# Mutations in a minibinder against ribosomal protein uL23

The target was the bacterial large ribosomal subunit protein uL23.

Target sequence: MIPHRLIKRPLVTEKSTIQKEANNQLTFEVDCRANKVEIRRAVEKIFNVHVLGVRTIQMKGKTKRFGRTTGRRRHWKKAIVTLAKGEHVEFFEGV

Starting binder: DHELTITLSGLARIRFIAYKRDGRFYSNVVVELFRPLESEEEARRIRRRIRNPLEFLFYLLENQ

Here is the predicted structure of the unmutated complex.
Amino acid sequence: MIPHRLIKRPLVTEKSTIQKEANNQLTFEVDCRANKVEIRRAVEKIFNVHVLGVRTIQMKGKTKRFGRTTGRRRHWKKAIVTLAKGEHVEFFEGV
Amino acid sequence: DHELTITLSGLARIRFIAYKRDGRFYSNVVVELFRPLESEEEARRIRRRIRNPLEFLFYLLENQ
């Protein structure tokens, strides 16, 4: 399994930071076809942390229209991953 | 530059910094122990936790 194909990027926003502080959670953009089991395994493999749970949310993407191409970027999946207490992962995107 | 910090409760903080310069990827990894290691197995656990997060950061740099 190539976890980088499932976990596209971390979402580092004010909202995701609040979730991390309150609930020890990470938020990622993931492949829209990834299920919770695959996401859990990928996060555990990448970061070597124990994952208590994964929540996924289908998100509406930007619609592009060139001729007959519609709805292509309509869906993306947001994953909220809850880590065990005592394990922390922090992303800081750069200066 | 992309930075990632992983904290292993009661053991260590591992800080990763990855960046791209002149088409090449570079990184720094700093391990800060909270206490002396109690066994060689603990040292191996820390070392095993470096490769995958670093590869993920390089993946992020590549796909910018």
């Amino acid at each position: 399994m190539i976890p980088h194909r499932l976990i596209k990027r971390p979402l580092v926003t004010e909202k995701s930071t609040i979730q991390k502080e309150a609930n020890n959670q990470l938020t990622f953009e993931v492949d829209c076809r990834a299920n919770k089991v695959e996401i859990r395994r990928a996060v555990e493999k990448i970061f070597n942390v124990h994952v208590l749970g994964v929540r996924t949310i289908q998100m509406k993407g930007k619609t592009k229209r060139f001729g007959r191409t519609t709805g292509r970027r309509r869906h993306w999946k947001k994953a909220i991953v809850t880590l065990a207490k005592g394990e922390h992962v922090e992303f800081f995107e750069g200066v | 530059d992309h930075e990632l910090t992983i904290t292993l409760s009661g053991l260590a903080r591992i800080r990763f910094i990855a960046y791209k310069r002149d088409g090449r990827f570079y990184s720094n990894v700093v391990v800060e122990l909270f206490r002396p290691l109690e066994s060689e197995e603990e040292a191996r656990r820390i070392r095993r936790r470096i490769r995958n997060p670093l590869e993920f950061l390089f993946y992020l740099l590549e796909n910018q």

Every structure and binding outcome described here was predicted by computation, and none was measured.

## Leucine 4 to arginine

Leu4, on the binder's first strand, rested against target Phe47 and Phe91. Once arginine was in the sequence, predicted affinity was far lower than for the starting design, which remained the baseline. No reliable bound arrangement emerged, probably because a charged group is costly to bury against aromatic rings.

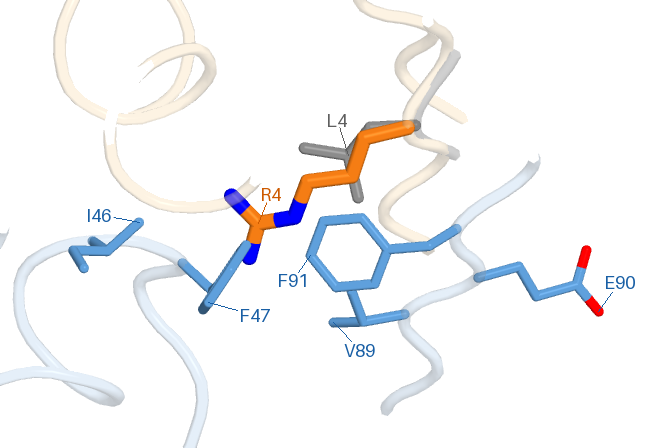
Leucine 4 to arginine, overlaid on the earlier pose, with the old side chain gray, the new one orange, and target Ile46, Phe47, Val89, Glu90 and Phe91 blue. Only one of the repeated predictions is pictured each time, with dashes for its possible hydrogen bonds; the discussion ignores those that don't recur across predictions.

## Phenylalanine 56 to isoleucine

Phe56, on the binder's helix, touched target His4, Ile7, Ile46, Phe47 and Phe91. With isoleucine, the binder was predicted to rank far below the baseline. It could not be placed with confidence, suggesting that a smaller, branched side chain could not span this hydrophobic patch.

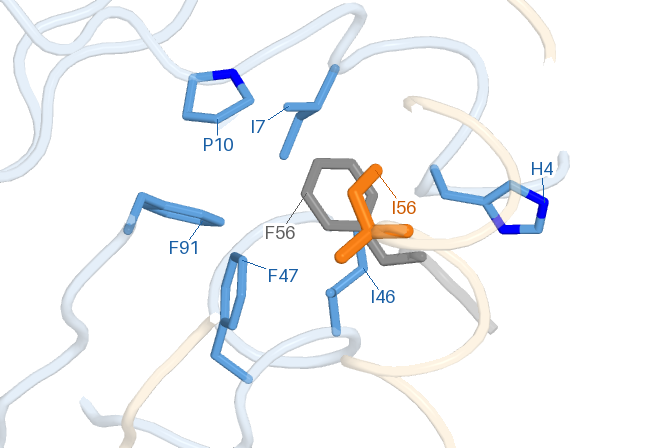
Phenylalanine 56 to isoleucine, among target Ile7, Ile46, Phe47 and Phe91.

## Leucine 4 to glycine

This mutation removed the binder side chain that met target Phe47 and Phe91. The variant's modelled binding fell far short of the baseline, with no dependable pose. Glycine presumably left a hollow and made the strand more flexible.

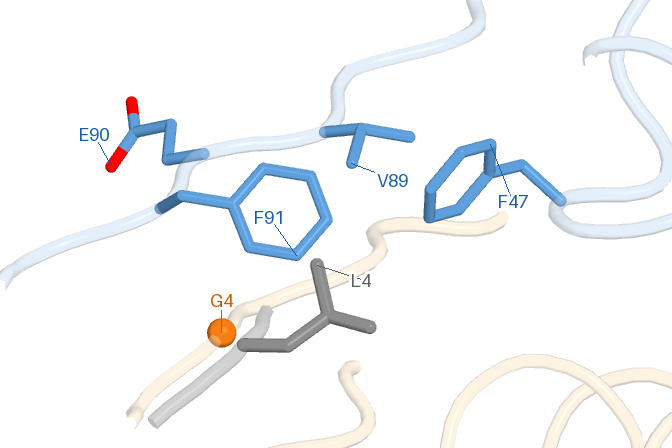
Leucine 4 to glycine, beside target Phe47, Val89 and Phe91.

## Leucine 4 to methionine

Binder Leu4, the neighbour of target Phe47 and Phe91, next became methionine. With this mutation present, the binder's grip was expected to stay about the same, and the baseline kept leucine. Met4 met both rings and also reached target Val89, so a hydrophobic side chain of similar size appeared sufficient.

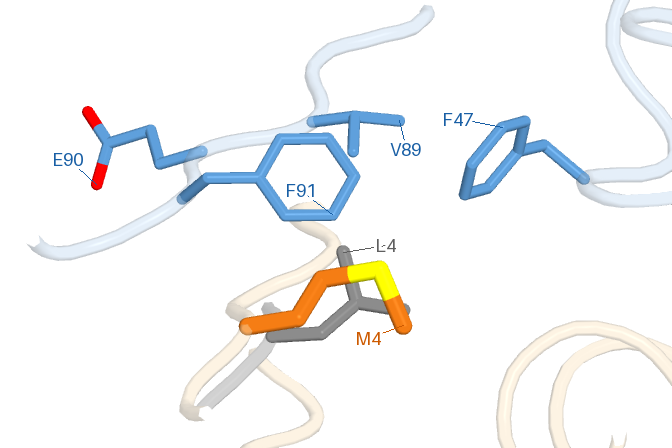
Leucine 4 to methionine, beside target Phe47, Val89 and Phe91.

## Tyrosine 59 to threonine

Tyr59, on the binder's helix, lay against target His4 and hydrogen-bonded to its backbone. Once threonine was in place, computed affinity was essentially unchanged, and the mutation was not kept. Thr59 only grazed that histidine, implying that the tyrosine's contacts contributed little.

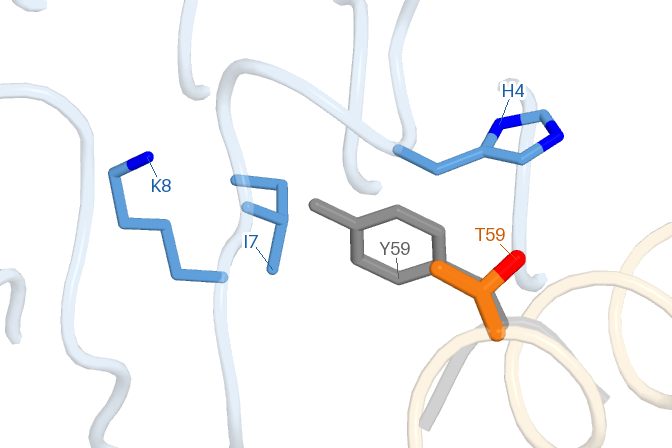
Tyrosine 59 to threonine, near target His4, Ile7 and Lys8.

## Proline 53 to tyrosine

Pro53, in the binder's helix, sat against target Ile46 and Phe47. With tyrosine, the design ranked far below the baseline in predicted binding. No convincing complex formed in the model, perhaps because the large ring had no room.

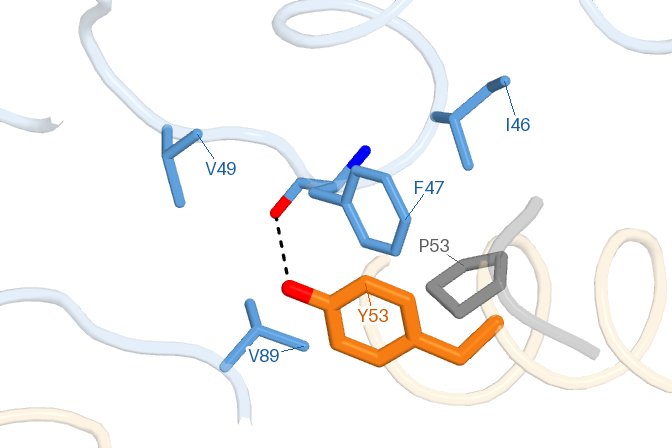
Proline 53 to tyrosine, with target Ile46, Phe47, Val49 and Val89.

## Aspartate 1 to glycine

Asp1 began the binder's first strand and shared a backbone hydrogen bond with target Gly94. The glycine variant's predicted binding surpassed the baseline, and it became the new baseline.

Gly1 kept that bond, while binder Ile6 lost contact with target Val89, so the contacts did not explain the gain. Removing the side chain may have let the end of the strand settle more easily.

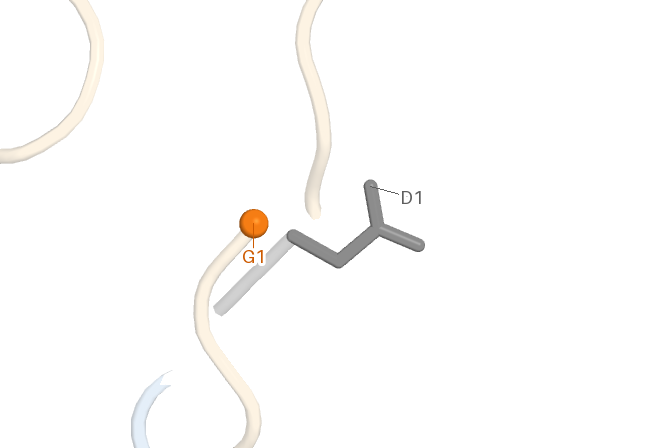
Aspartate 1 to glycine, with no target residue close enough to be drawn.

## Phenylalanine 56 to leucine

Leucine replaced the binder ring that reached target His4, Ile7, Ile46, Phe47 and Phe91. With leucine present, the binder's hold was predicted to loosen, so phenylalanine stayed.

Leu56 retained target Ile7, Ile46 and Phe47 only. Binder Tyr59 lost its hydrogen bond, and binder Leu60 left target Arg9 and Pro10. Binder Leu57 and Leu60 now met target Phe91, and binder His2 met target Glu93. This rearrangement apparently compensated only partly for the missing ring.

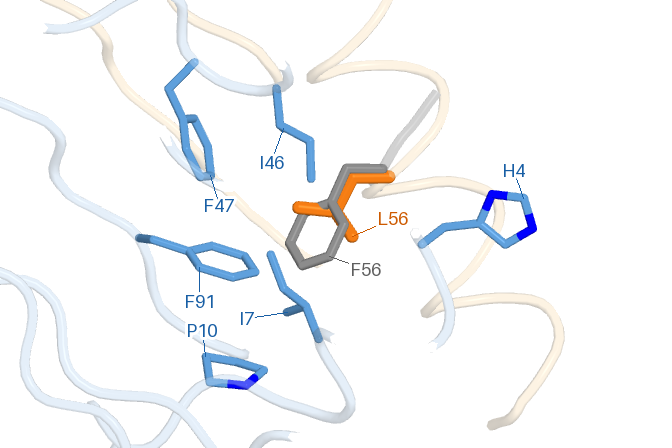
Phenylalanine 56 to leucine, among target His4, Ile7, Ile46, Phe47 and Phe91.

## Phenylalanine 56 to valine

Binder Phe56, seated on the patch around target Ile46 and Phe47, was next shortened to valine. Once valine was in the sequence, expected affinity was far below the baseline's. The model gave no trustworthy pose, and valine was probably too short to cover the patch.

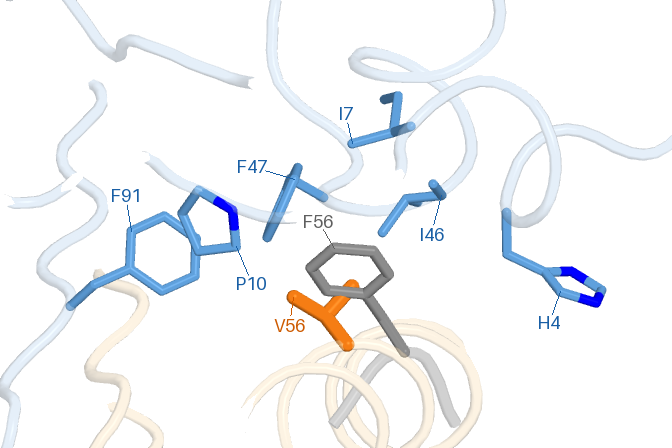
Phenylalanine 56 to valine, among target Ile7, Ile46, Phe47 and Phe91.

## Proline 53 to leucine

Leucine took the place of binder Pro53, which adjoined target Ile46 and Phe47. With this mutation, the binder was computed to rank far below the baseline. Its placement was uncertain, as with tyrosine, suggesting that even a purely hydrophobic side chain could be too bulky here.

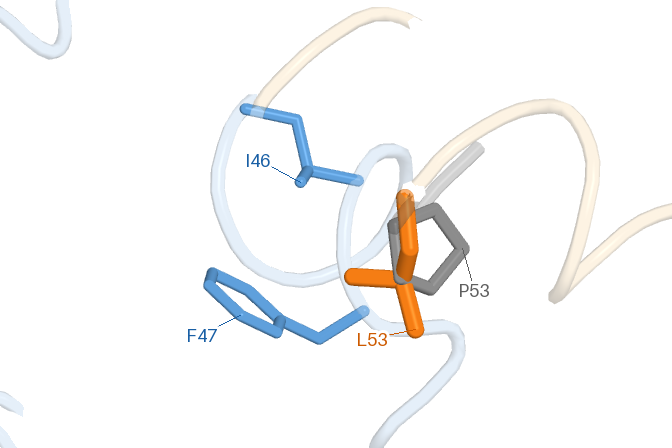
Proline 53 to leucine, beside target Ile46 and Phe47.

## Threonine 5 to lysine

Thr5, on the binder's strand, paired through its backbone with target Glu90. The lysine variant's modelled binding paralleled the baseline, which kept threonine.

Lys5 preserved the pairing and touched target Phe92. Binder Ile6, Thr7 and Phe56 gained contacts with target Phe47, His88 and Pro10, respectively. However, binder Arg49 lost its bonds to target Asn48 and Glu87, and binder Pro53 left target Phe47. Gains and losses may have cancelled.

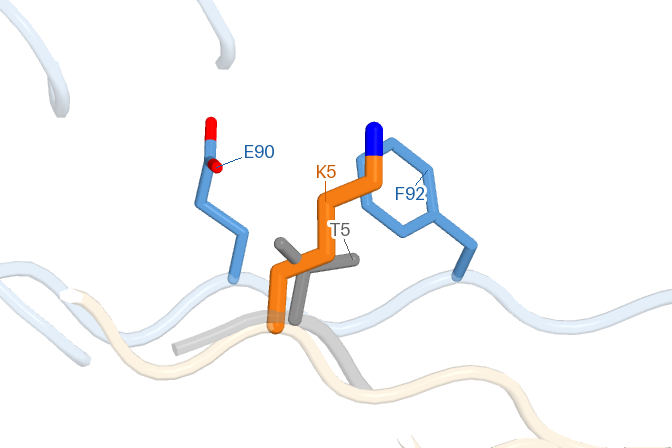
Threonine 5 to lysine, near target Glu90 and Phe92.

## Phenylalanine 56 to methionine

This design put a flexible chain where binder Phe56 had met the target's hydrophobic patch, including Ile7 and Phe91. With methionine present, the binder's hold was expected to loosen greatly, and the baseline stood. No clear binding mode emerged, so the ring's breadth and rigidity probably mattered alongside its hydrophobicity.

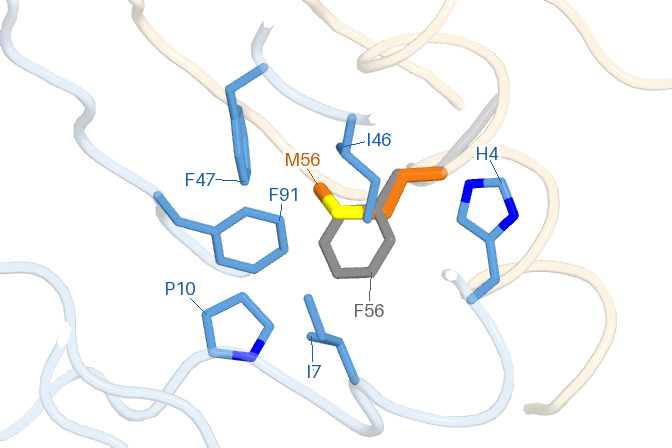
Phenylalanine 56 to methionine, among target Ile7, Ile46, Phe47 and Phe91.

## Histidine 2 to tryptophan

His2, on the binder's strand, only brushed target Phe92 and Glu93. Once tryptophan was in the sequence, predicted affinity was higher, and this design became the baseline.

Trp2 lay against target Pro10, Phe91, Phe92 and Glu93. Binder Thr7 also gained contact with target His88, and binder Leu57 with target Phe91. The broad indole ring likely buried nonpolar surface that histidine could not reach.

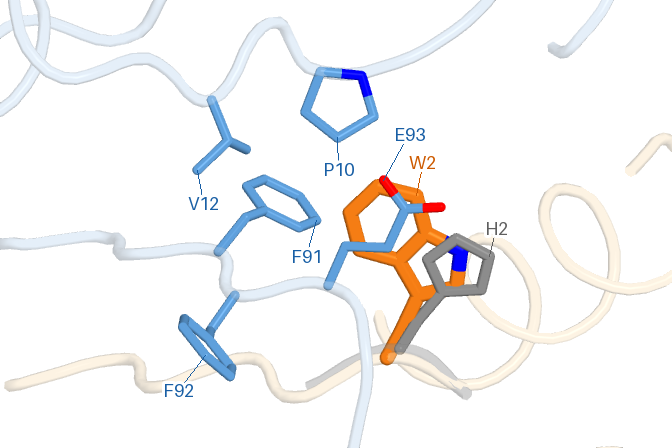
Histidine 2 to tryptophan, with target Pro10, Phe91, Phe92 and Glu93.

## Tryptophan 2 to tyrosine

The binder's new Trp2, spanning target Pro10, Phe91, Phe92 and Glu93, was exchanged for a smaller aromatic residue. With tyrosine, the binder was predicted to rank below the baseline, so tryptophan stayed. Tyr2 lost both target phenylalanines, and binder Thr7 lost target His88. A single ring seemed too small to cover the site.

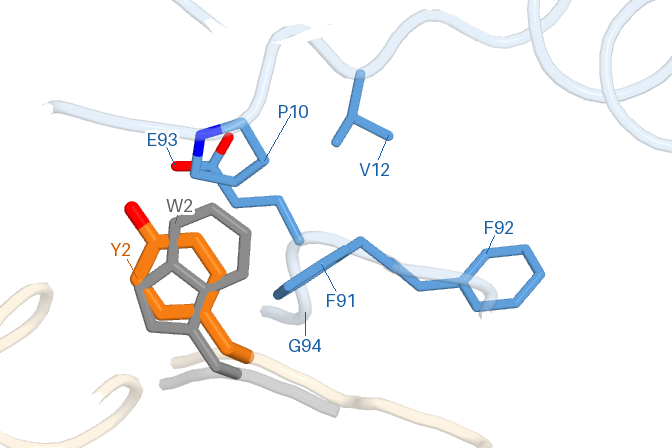
Tryptophan 2 to tyrosine, with target Pro10, Phe91, Phe92 and Glu93.

## Arginine 49 to threonine

Arg49, on the binder's helix, touched target Asn48, hydrogen-bonded to its backbone and formed a salt bridge with target Glu87. The threonine variant's computed binding outperformed the baseline, and the mutation was carried forward.

Thr49 still touched target Asn48 and hydrogen-bonded to it, while binder Arg45 took over the backbone bond and the salt bridge. Binder Ile6 gained target Phe47, although binder Leu57 lost target Phe91. The shorter side chain may have made room for an arginine one helical turn away to serve the same partners.

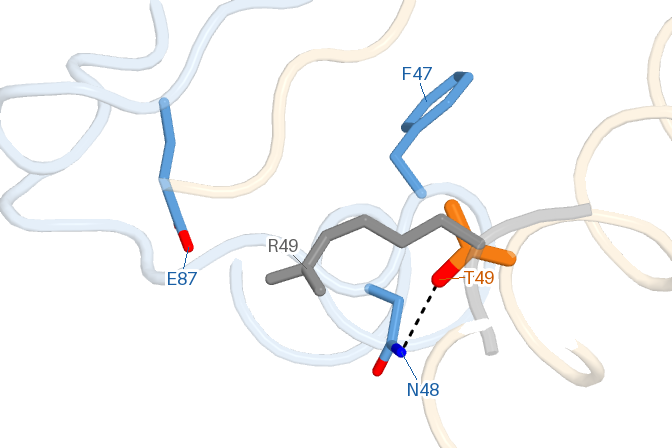
Arginine 49 to threonine, near target Phe47, Asn48 and Glu87.

## Asparagine 52 to aspartate

Asn52, on the binder's helix, hydrogen-bonded to the backbone of target Lys45 and touched target Ile46. With aspartate present, the binder's grip was predicted to hold steady, and the baseline kept asparagine.

Asp52 stayed against the isoleucine and traded the hydrogen bond for a salt bridge with the lysine. That lysine was now also close to binder Arg51, and repulsion between them may have offset any benefit.

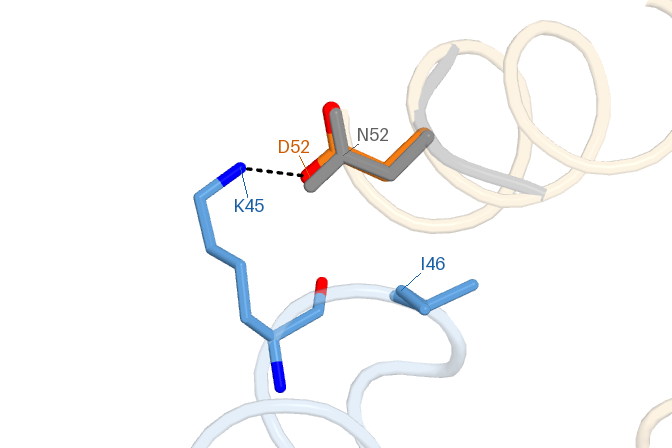
Asparagine 52 to aspartate, beside target Lys45 and Ile46.

## Proline 53 to alanine

Binder Pro53, lying against target Ile46 and Phe47, became alanine. Once this mutation was in place, modelled affinity was about the same, and proline was retained. Ala53 gave up those packing contacts but made a backbone hydrogen bond with target Ile46. Unlike proline, alanine has an amide hydrogen to donate, and its small size probably avoided the crowding suspected with leucine and tyrosine.

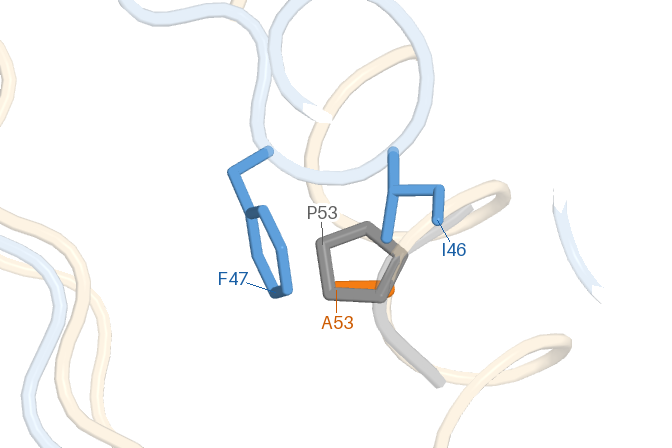
Proline 53 to alanine, beside target Ile46 and Phe47.

## Glycine 1 to valine

In the baseline, binder Gly1 now made backbone hydrogen bonds with target Gly94 and Val95. With valine, the design ranked far below the baseline in predicted binding and was set aside.

Val1 kept only the bond to target Gly94. Binder Trp2 lost target Phe91 and Phe92, and binder Arg45 lost its bond to the backbone of target Asn48. A branched side chain may have shifted the strand's end and unseated the tryptophan, consistent with glycine also being favored over aspartate.

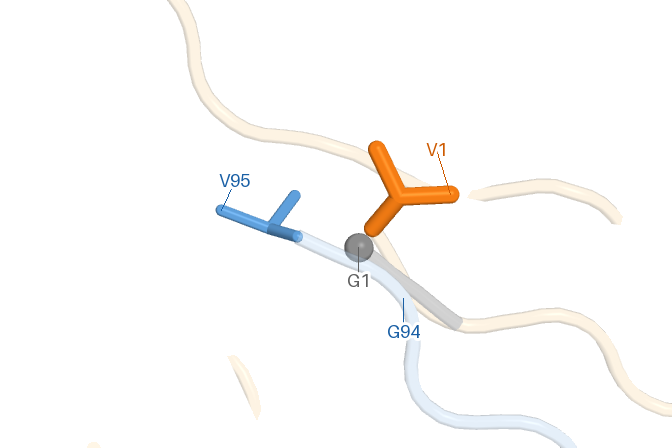
Glycine 1 to valine, near target Gly94 and Val95.

## The final design

The best design combined aspartate 1 to glycine, histidine 2 to tryptophan and arginine 49 to threonine. It was predicted to bind far better than the start, with a confidently modelled interface.

Final binder: GWELTITLSGLARIRFIAYKRDGRFYSNVVVELFRPLESEEEARRIRRTIRNPLEFLFYLLENQ

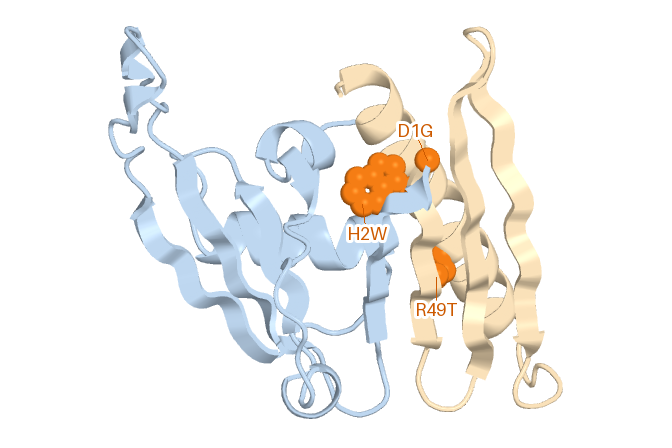
The whole final complex, with the target pale blue, the binder pale orange and the side chains that differ from the start as orange spheres.

## What uL23 wanted from a binder

The predictions favored a binder strand paired by its backbone with the target stretch from His88 to Val95. On that binder strand, they preferred glycine at position 1, a broad tryptophan ring at 2, and leucine or methionine at 4, facing target Phe47 and Phe91.

On the binder's helix, they favored phenylalanine at 56 over the hydrophobic patch and a compact proline or alanine at 53. A short polar threonine at 49 worked with binder Arg45 to engage target Asn48 and Glu87. Binder positions 5, 52 and 59 each tolerated the one alternative tried.

Within the binder, the predictions argued against valine or aspartate at 1, smaller rings at 2, arginine or glycine at 4, bulky side chains at 53, and aliphatic replacements for the ring at 56.